Substitutions in an antibody Fv against UPF0125 protein V0R53_23020

Target sequence: MQVEVAYATAEQQWLLTVDVAPGTTLREAVRLSGVAEQVPGLDINACPLGIFGKVVRDADQQVVVAGDRIELYRPLLIDPKEVRKQRADKVARVFKKAKR

Starting Fv: VH: QVQLQQSGAELARPGASVKLSCKASGYNFLYGVMQWLKQRPGQGLEWIGAINILFDTTKFTQKFKDKATLTADKSSTTAYMQLSSLASEDSAVYYCARAELGDLNLDYWGQGTTLTVSS VL: QAVVTQESALTTSPGETVTLTCRSSTGAVTEDNGANWVQEKPDHLFTGLIGGTSIRNPGVPARFSGSLIGDKAALIITGAQTEDEAIYFCALWFNSYLVFGGGTKLTVL

Co-folded model of the target and the binder:
């Protein structure tokens, strides 16, 4: 069966198609896609995986469905508290520079 | 402060098309999912569909697959919904609502855009 | 398509605990349905209260909580207030699409 594996940043997108056997998990499909070789620094064994914007809670156990598009997320992308903290820290640094 | 500012009321004739906009601010637009909803007078809410901005992908409830087209302009942080082949049943208030990527909630809503389709 | 069913109306009093429920035509509601609760106040003012069954959105008062109870999703308002008089919609994910219930009109007397 055929599934897609997608990763994206603000500047670039990767979309890979992979043929997998029935019973393949989301994480296994990501490993088989070859996306790790194209995106240095991406930890495909630990990064959150999702289907259409929703994180899959157990990507190591959930089996793919034909035509699935598996999305790889950066870890900080899905922690709203951590994202708000990073935004606040950035704003504080900007205000300090502006007062100089 | 997250804000979703929708375009103004629309009056259209049957058979025409309309493009509604939803301007987002106060968060990183790229890492959001913009959802679109329909509410007819005296009726509940219908989910039309959503656009995943980062991955540039869309999903729709089957009813709206051939009715609605969802797009986004990342540079203006604006999401758009085009409704085609307008009919009287398309008269409704349309909302955009945001989810952060990874958690498909409906946390912040636009103020709504009223569409009236009349002959 | 799945049908999501809610009570049409409920009445409570200030200070009381009220529970709104949300049922799926396809079976028991689970965490995979990622239940959402949305409040509509007069003049089409919509606010998302709960997502992912139980996670309060930022700024939502602590008296609002969400859970699974039996085969249904539930919104629990602990210590209802007069400003909680509103229509409450439940929405459930069915893989890649969201279905709303008909809404519950909560009256607070």
């Amino acid at each position: 069966m055929q599934v897609e594996v997608a990763y994206a940043t603000a500047e670039q997108q990767w979309l890979l198609t992979v043929d997998v056997a029935p019973g393949t998990t989301l994480r296994e499909a990501v490993r088989l896609s070859g996306v790790a070789e194209q995106v240095p620094g991406l930890d495909i064994n630990a990064c959150p995986l999702g289907i259409f914007g929703k994180v899959v809670r157990d990507a190591d156990q959930q089996v793919v469905v034909a035509g699935d598009r598996i999305e790889l997320y950066r870890p900080l992308l899905i922690d709203p508290k951590e994202v708000r903290k990073q935004r606040a820290d950035k704003v504080a640094r900007v205000f300090k520079k502006a007062k100089r | 402060q997250v804000q979703l500012q929708q375009s103004g009321a629309e009056l259209a004739r049957p058979g025409a098309s309309v493009k509604l906009s939803c301007k987002a601010s106060g968060y990183n637009f790229l890492y959001g999912v913009m959802q679109w909803l329909k509410q007819r007078p005296g009726q509940g809410l219908e989910w039309i569909g959503a656009i995943n901005i980062l991955f540039d992908t869309t999903k729709f409830t089957q009813k709206f697959k051939d009715k609605a087209t969802l797009t986004a302009d990342k540079s203006s942080t604006t999401a758009y919904m085009q409704l085609s082949s307008l009919a009287s049943e398309d008269s409704a208030v349309y909302y955009c609502a945001r989810a952060e990527l990874g958690d498909l909630n409906l946390d912040y809503w636009g103020q709504g855009t009223t569409l009236t389709v009349s002959s | 398509q799945a049908v999501v069913t809610q009570e049409s109306a409920l009445t409570t009093s200030p200070g009381e605990t009220v529970t709104l429920t949300c049922r799926s035509s396809t079976g028991a509601v689970t965490e995979d349905n990622g239940a959402n609760w949305v409040q509509e106040k007069p003049d089409h003012l919509f606010t998302g209260l709960i997502g992912g069954t139980s996670i309060r959105n930022p700024g939502v008062p602590a008296r609002f909580s969400g859970s699974l109870i039996g085969d249904k999703a539930a919104l629990i308002i602990t210590g209802a207030q007069t400003e909680d008089e509103a229509i409450y919609f439940c929405a459930l994910w069915f893989n890649s699409y969201l279905v709303f219930g008909g809404g519950t009109k909560l009256t607070v007397l």

The site combines target strand residues A6 to T9, Q13, R69 and E71 with the loop from F52 to R57 and loop residues A10, Y73, R74 and L77. Binder residues are labelled heavy or light and numbered sequentially along each chain; all others belong to the target. Every structure and binding outcome here is a computed prediction, with nothing measured experimentally.

1. Q: Is the heavy L30->I variant, in CDR-H1, a weaker or stronger partner for the target? A: Apparently neither, by prediction. Leucine rests against A10, while isoleucine only grazes it in a shifted pose. This small contact seems to tolerate loosening. The starting design remains the best design so far.

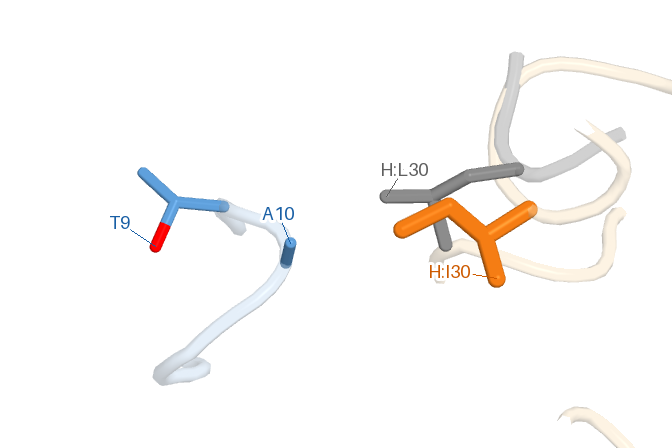
Heavy L30->I near target T9 and A10, with the old side chain gray, the new one orange and target residues blue. The close-ups each come from a single predicted structure, whose polar contacts are dashed; the description keeps to bonds found in a majority of the models.

2. Q: After heavy T57->I, in CDR-H2, how well does this binder bind? A: Much less well, the prediction says. Threonine lies against F52 and R69. With isoleucine the complex cannot be modelled reliably, so there are no new contacts to read. Losing a polar group near R69 may be the cost. Threonine stays.

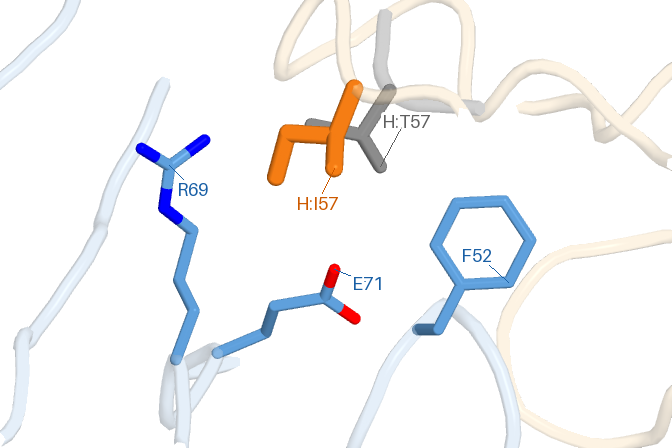
Heavy T57->I with target F52, R69 and E71.

3. Q: Does heavy L104->G, in CDR-H3, improve binding to the target? A: Yes, by a large predicted margin. Leucine presses against G53 and K54. Glycine hardly reaches K54, but light W93 now settles against that lysine. Removing the side chain plausibly lets the tryptophan ring meet the lysine's hydrocarbon stem, so a lost contact can make room for a better one. This becomes the best design so far.

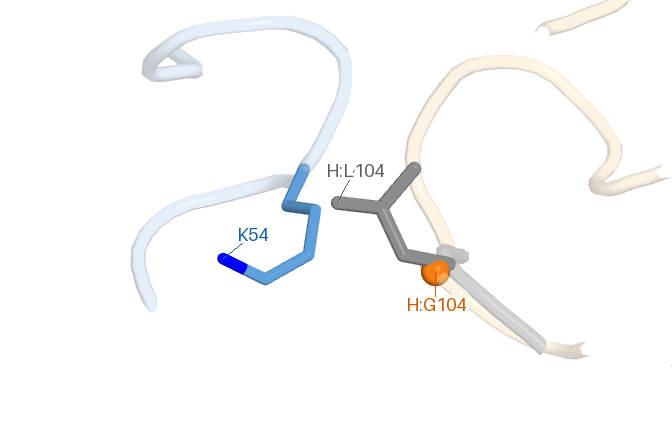
Heavy L104->G beside target K54, with the old binder overlaid on the new pose.

4. Q: Is the heavy G102->S variant, also in CDR-H3, a weaker or stronger partner? A: Much weaker, it appears from the prediction. Glycine hydrogen-bonds backbone to backbone with G53 and V55, and serine yields no trustworthy pose. Such close pairing may need glycine's small size or its freedom of backbone angles. Glycine stays.

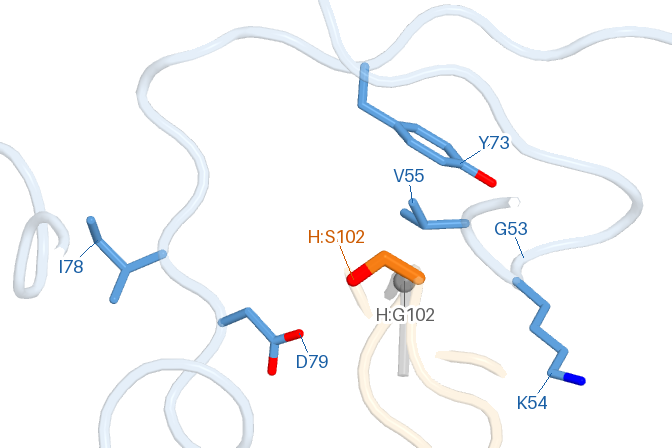
Heavy G102->S with target G53, K54, V55 and Y73.

5. Q: After heavy N52->D, in CDR-H2, how well does this binder bind? A: Probably less well than before, as modelled. Asparagine touches F52 and hydrogen-bonds to E71. Aspartate keeps F52 and bonds to the G53 backbone, but it trades the E71 bond for a negative charge beside that glutamate. The lost donor and the repulsion likely both count. Asparagine stays.

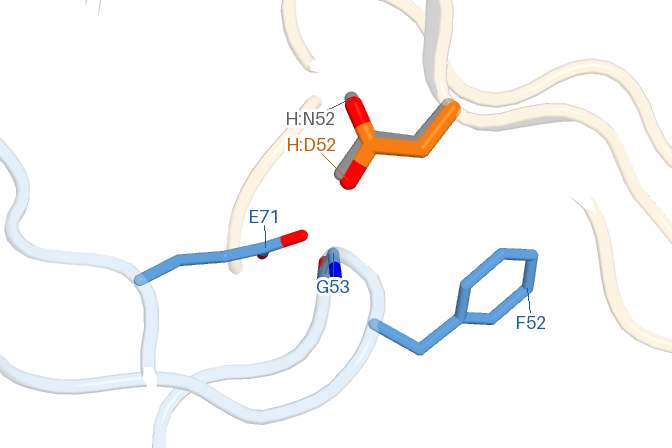
Heavy N52->D with target F52, G53 and E71, the old binder overlaid on the new pose.

6. Q: Does heavy L54->N, in CDR-H2, improve binding? A: No, it makes predicted binding much worse. Leucine covers A8 and T9, with a backbone hydrogen bond to Q13. Asparagine only brushes A8 and Q13. As the pose moves, heavy V33 gains F52 but heavy F55 loses Y73. A polar amide seems a poor cover for this patch, and leucine stays.

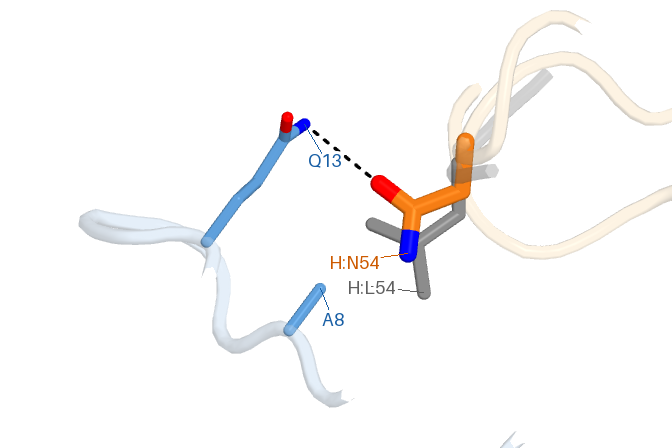
Heavy L54->N with target A8 and Q13, the old binder overlaid on the new pose.

7. Q: Is the heavy L54->H variant a weaker or stronger partner? A: Far weaker, by prediction. Histidine touches A8 and hydrogen-bonds to its backbone, but gives up leucine's contacts with T9 and Q13. In the altered pose heavy L30 leaves A10, heavy T57 leaves F52, and light D32 loses its salt bridge with R57. Both polar replacements suggest that leucine's nonpolar shape helps seat the binder, and it is retained.

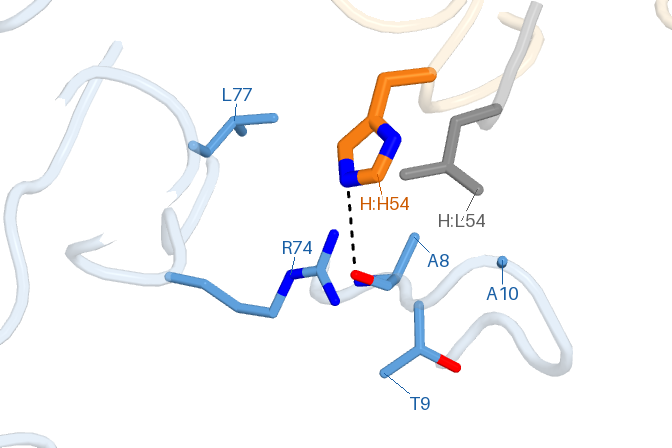
Heavy L54->H with target A8, T9 and A10.

8. Q: After heavy Y31->W, in CDR-H1, how well does this binder bind? A: Much less well than before, in the model. Tyrosine leans on L77, and tryptophan reaches both L77 and A10. However, the binder moves and heavy L54 comes off T9. The larger ring may win its extra contact by displacing a more useful one. Tyrosine stays.

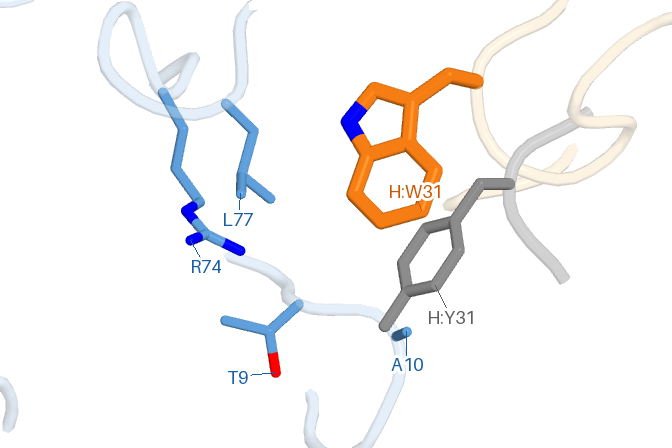
Heavy Y31->W with target T9, A10, R74 and L77.

9. Q: Does heavy N52->Y improve binding? A: No, predicted binding falls sharply. Tyrosine lies against F52, G53 and E71 but lacks asparagine's hydrogen bond to E71. The pose changes, separating heavy L54 from T9, heavy F55 from Y73 and heavy T57 from F52. The ring probably crowds its CDR-H2 neighbours off the target, and it is not kept.

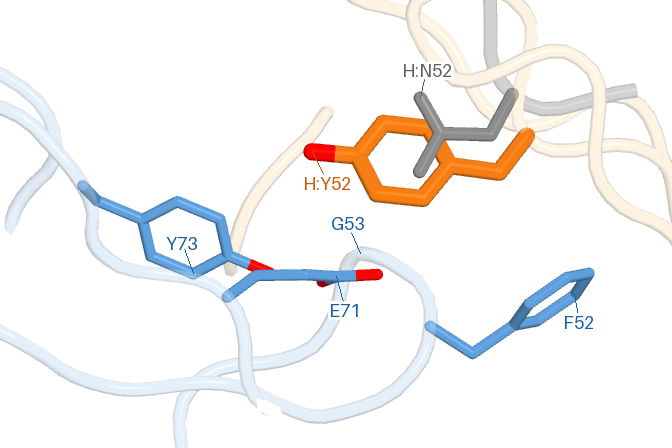
Heavy N52->Y with target F52, G53, E71 and Y73.

10. Q: Is the heavy N52->A variant a weaker or stronger partner? A: Much weaker, the prediction suggests. Alanine scarcely meets F52, G53 or E71. The binder resettles, with heavy V33 on G53 and heavy T57 hydrogen-bonded to E71, while heavy A50 loses F52. Acidic, large and small replacements all forfeit this position's bond to E71, which points to a need for a donor of asparagine's size. Asparagine stays.

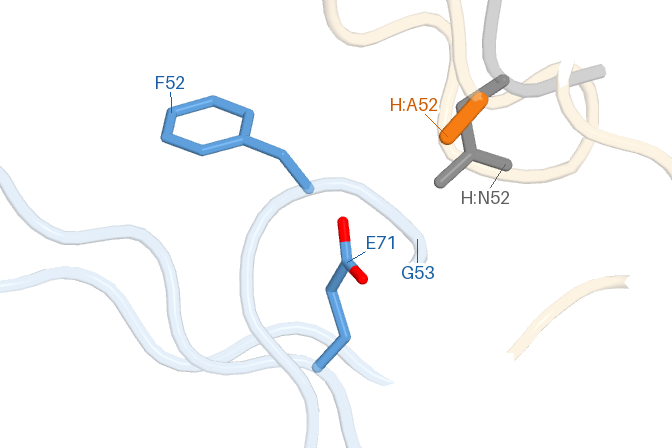
Heavy N52->A with target F52, G53 and E71.

11. Q: After heavy F55->Y, in CDR-H2, how well does this binder bind? A: Far less well, as computed. Tyrosine keeps phenylalanine's contacts with A6, Y7, A8, E71 and Y73, and adds a hydrogen bond to the L72 backbone. Yet the pose shifts: heavy A50 and heavy N52 both lose F52, although heavy V33 reaches G53 and heavy T57 bonds to E71. Accommodating the hydroxyl may pull the loop out of position. Phenylalanine stays.

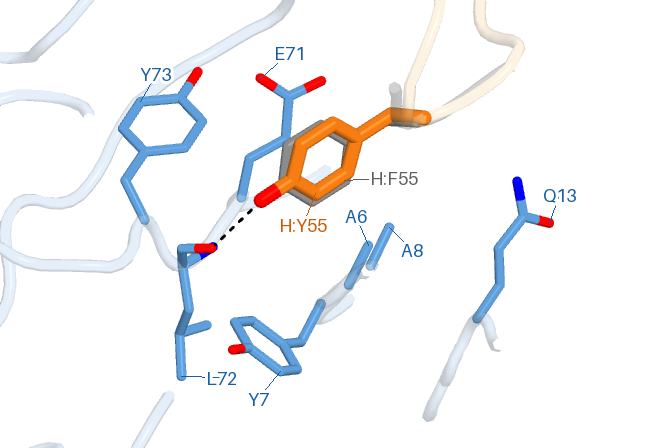
Heavy F55->Y with target A6, Y7, A8, E71, L72 and Y73, the old binder overlaid on the new pose.

12. Q: Does light R56->Y, in CDR-L2, improve binding? A: Yes, according to the prediction. Arginine has no lasting contact with the target. In a shifted pose, tyrosine lies against R87 and makes a backbone hydrogen bond with it. The target's C-terminal stretch is rich in arginine and lysine, so a neutral ring plausibly suits it better than another positive charge. This is now the best design so far.

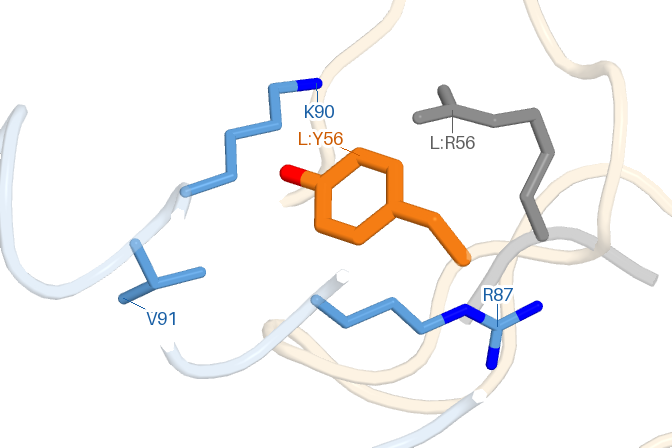
Light R56->Y with target R87, K90 and V91.

13. Q: Is the heavy T57->H variant a weaker or stronger partner? A: Stronger, it appears from the model. Threonine at this stage touches only F52, whereas histidine spans F52 and R69 as the pose adjusts. A flat, polar ring may suit these aromatic and charged neighbours in a way that isoleucine, tried in an earlier background, does not. Histidine joins the best design so far.

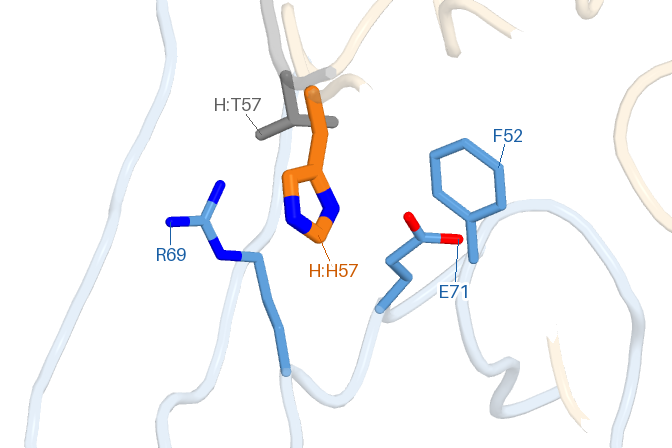
Heavy T57->H with target F52, R69 and E71.

14. Q: After light I55->A, in CDR-L2, how well does this binder bind? A: Probably about as well as before, by prediction. Isoleucine has no persistent target contact, and alanine just skims F95 in a changed pose. Little seems to rest on this side chain, and isoleucine stays.

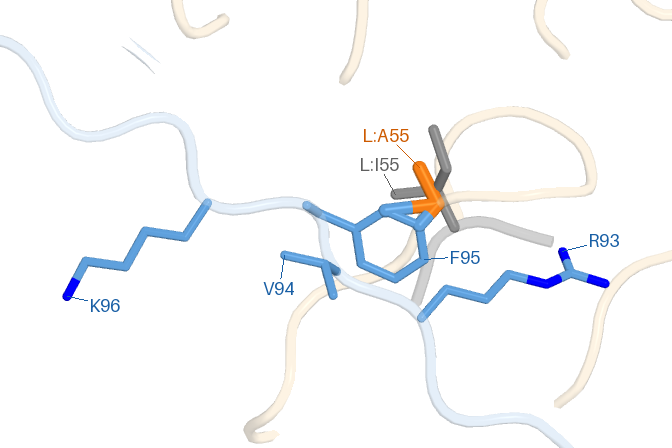
Light I55->A with target R93, V94, F95 and K96.

15. Q: Does light I55->V improve binding? A: No, it is predicted to be roughly neutral. Valine, like isoleucine, forms no stable contact. The pose moves, and heavy Y31 exchanges L77 for L76, one leucine for another. The best design so far is unchanged.

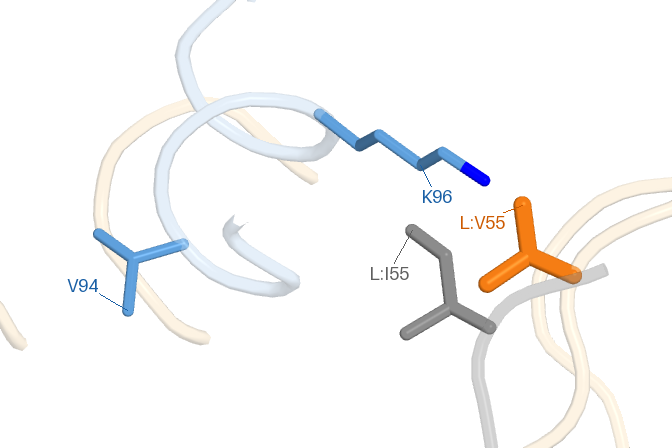
Light I55->V with target V94 and K96.

16. Q: Is the heavy L101->V variant, in CDR-H3, a weaker or stronger partner? A: Weaker, the model indicates. Leucine bridges G53 and Y73, while valine keeps only Y73 in a shifted pose. The shorter side chain probably cannot span both, so leucine stays.

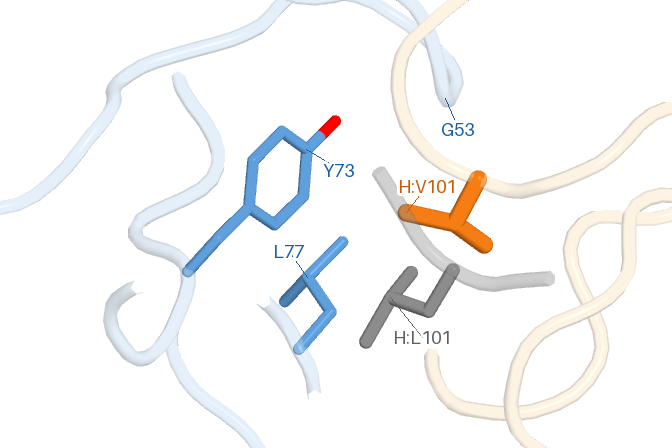
Heavy L101->V with target G53, Y73 and L77.

The best design overall carries heavy L104->G, light R56->Y and heavy T57->H. It is predicted to bind far better than the start, with a confidently modelled interface. The contact between light Y56 and R87 does not persist in that final model, so the reason for its benefit remains uncertain.

Final Fv: VH: QVQLQQSGAELARPGASVKLSCKASGYNFLYGVMQWLKQRPGQGLEWIGAINILFDHTKFTQKFKDKATLTADKSSTTAYMQLSSLASEDSAVYYCARAELGDGNLDYWGQGTTLTVSS VL: QAVVTQESALTTSPGETVTLTCRSSTGAVTEDNGANWVQEKPDHLFTGLIGGTSIYNPGVPARFSGSLIGDKAALIITGAQTEDEAIYFCALWFNSYLVFGGGTKLTVL

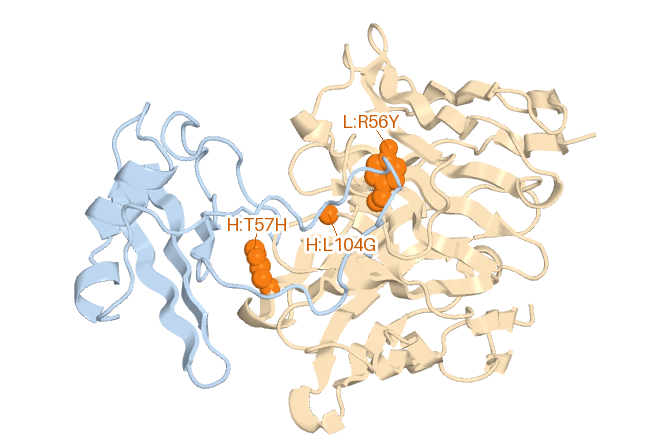
The whole final complex, with the target pale blue, the binder pale orange and side chains that differ from the start as orange spheres.

What does this target want from a binder? In CDR-H2, the predictions favor a small neutral donor for E71 (heavy N52), an aliphatic cover for A8 and T9 (heavy L54), a ring without a hydroxyl against A6 to A8 and Y73 (heavy F55), and a polar ring across F52 and R69 (heavy H57). In CDR-H3, they favor leucine's reach at heavy 101, glycine at heavy 102 for backbone pairing with G53 and V55, and glycine at heavy 104, which appears to open K54 to light W93. Heavy Y31 serves R74 and L77, light D32 pairs with R57, and tyrosine is preferred to arginine at light 56. Heavy 30 and light 55 tolerate the aliphatic substitutions tried.

The predictions argue against an acid beside E71, polar side chains at heavy 54, isoleucine at heavy 57, and extra bulk at heavy 31, 52, 55 or 102, where a newly gained contact, if there is one, does not repay the disturbance to the pose.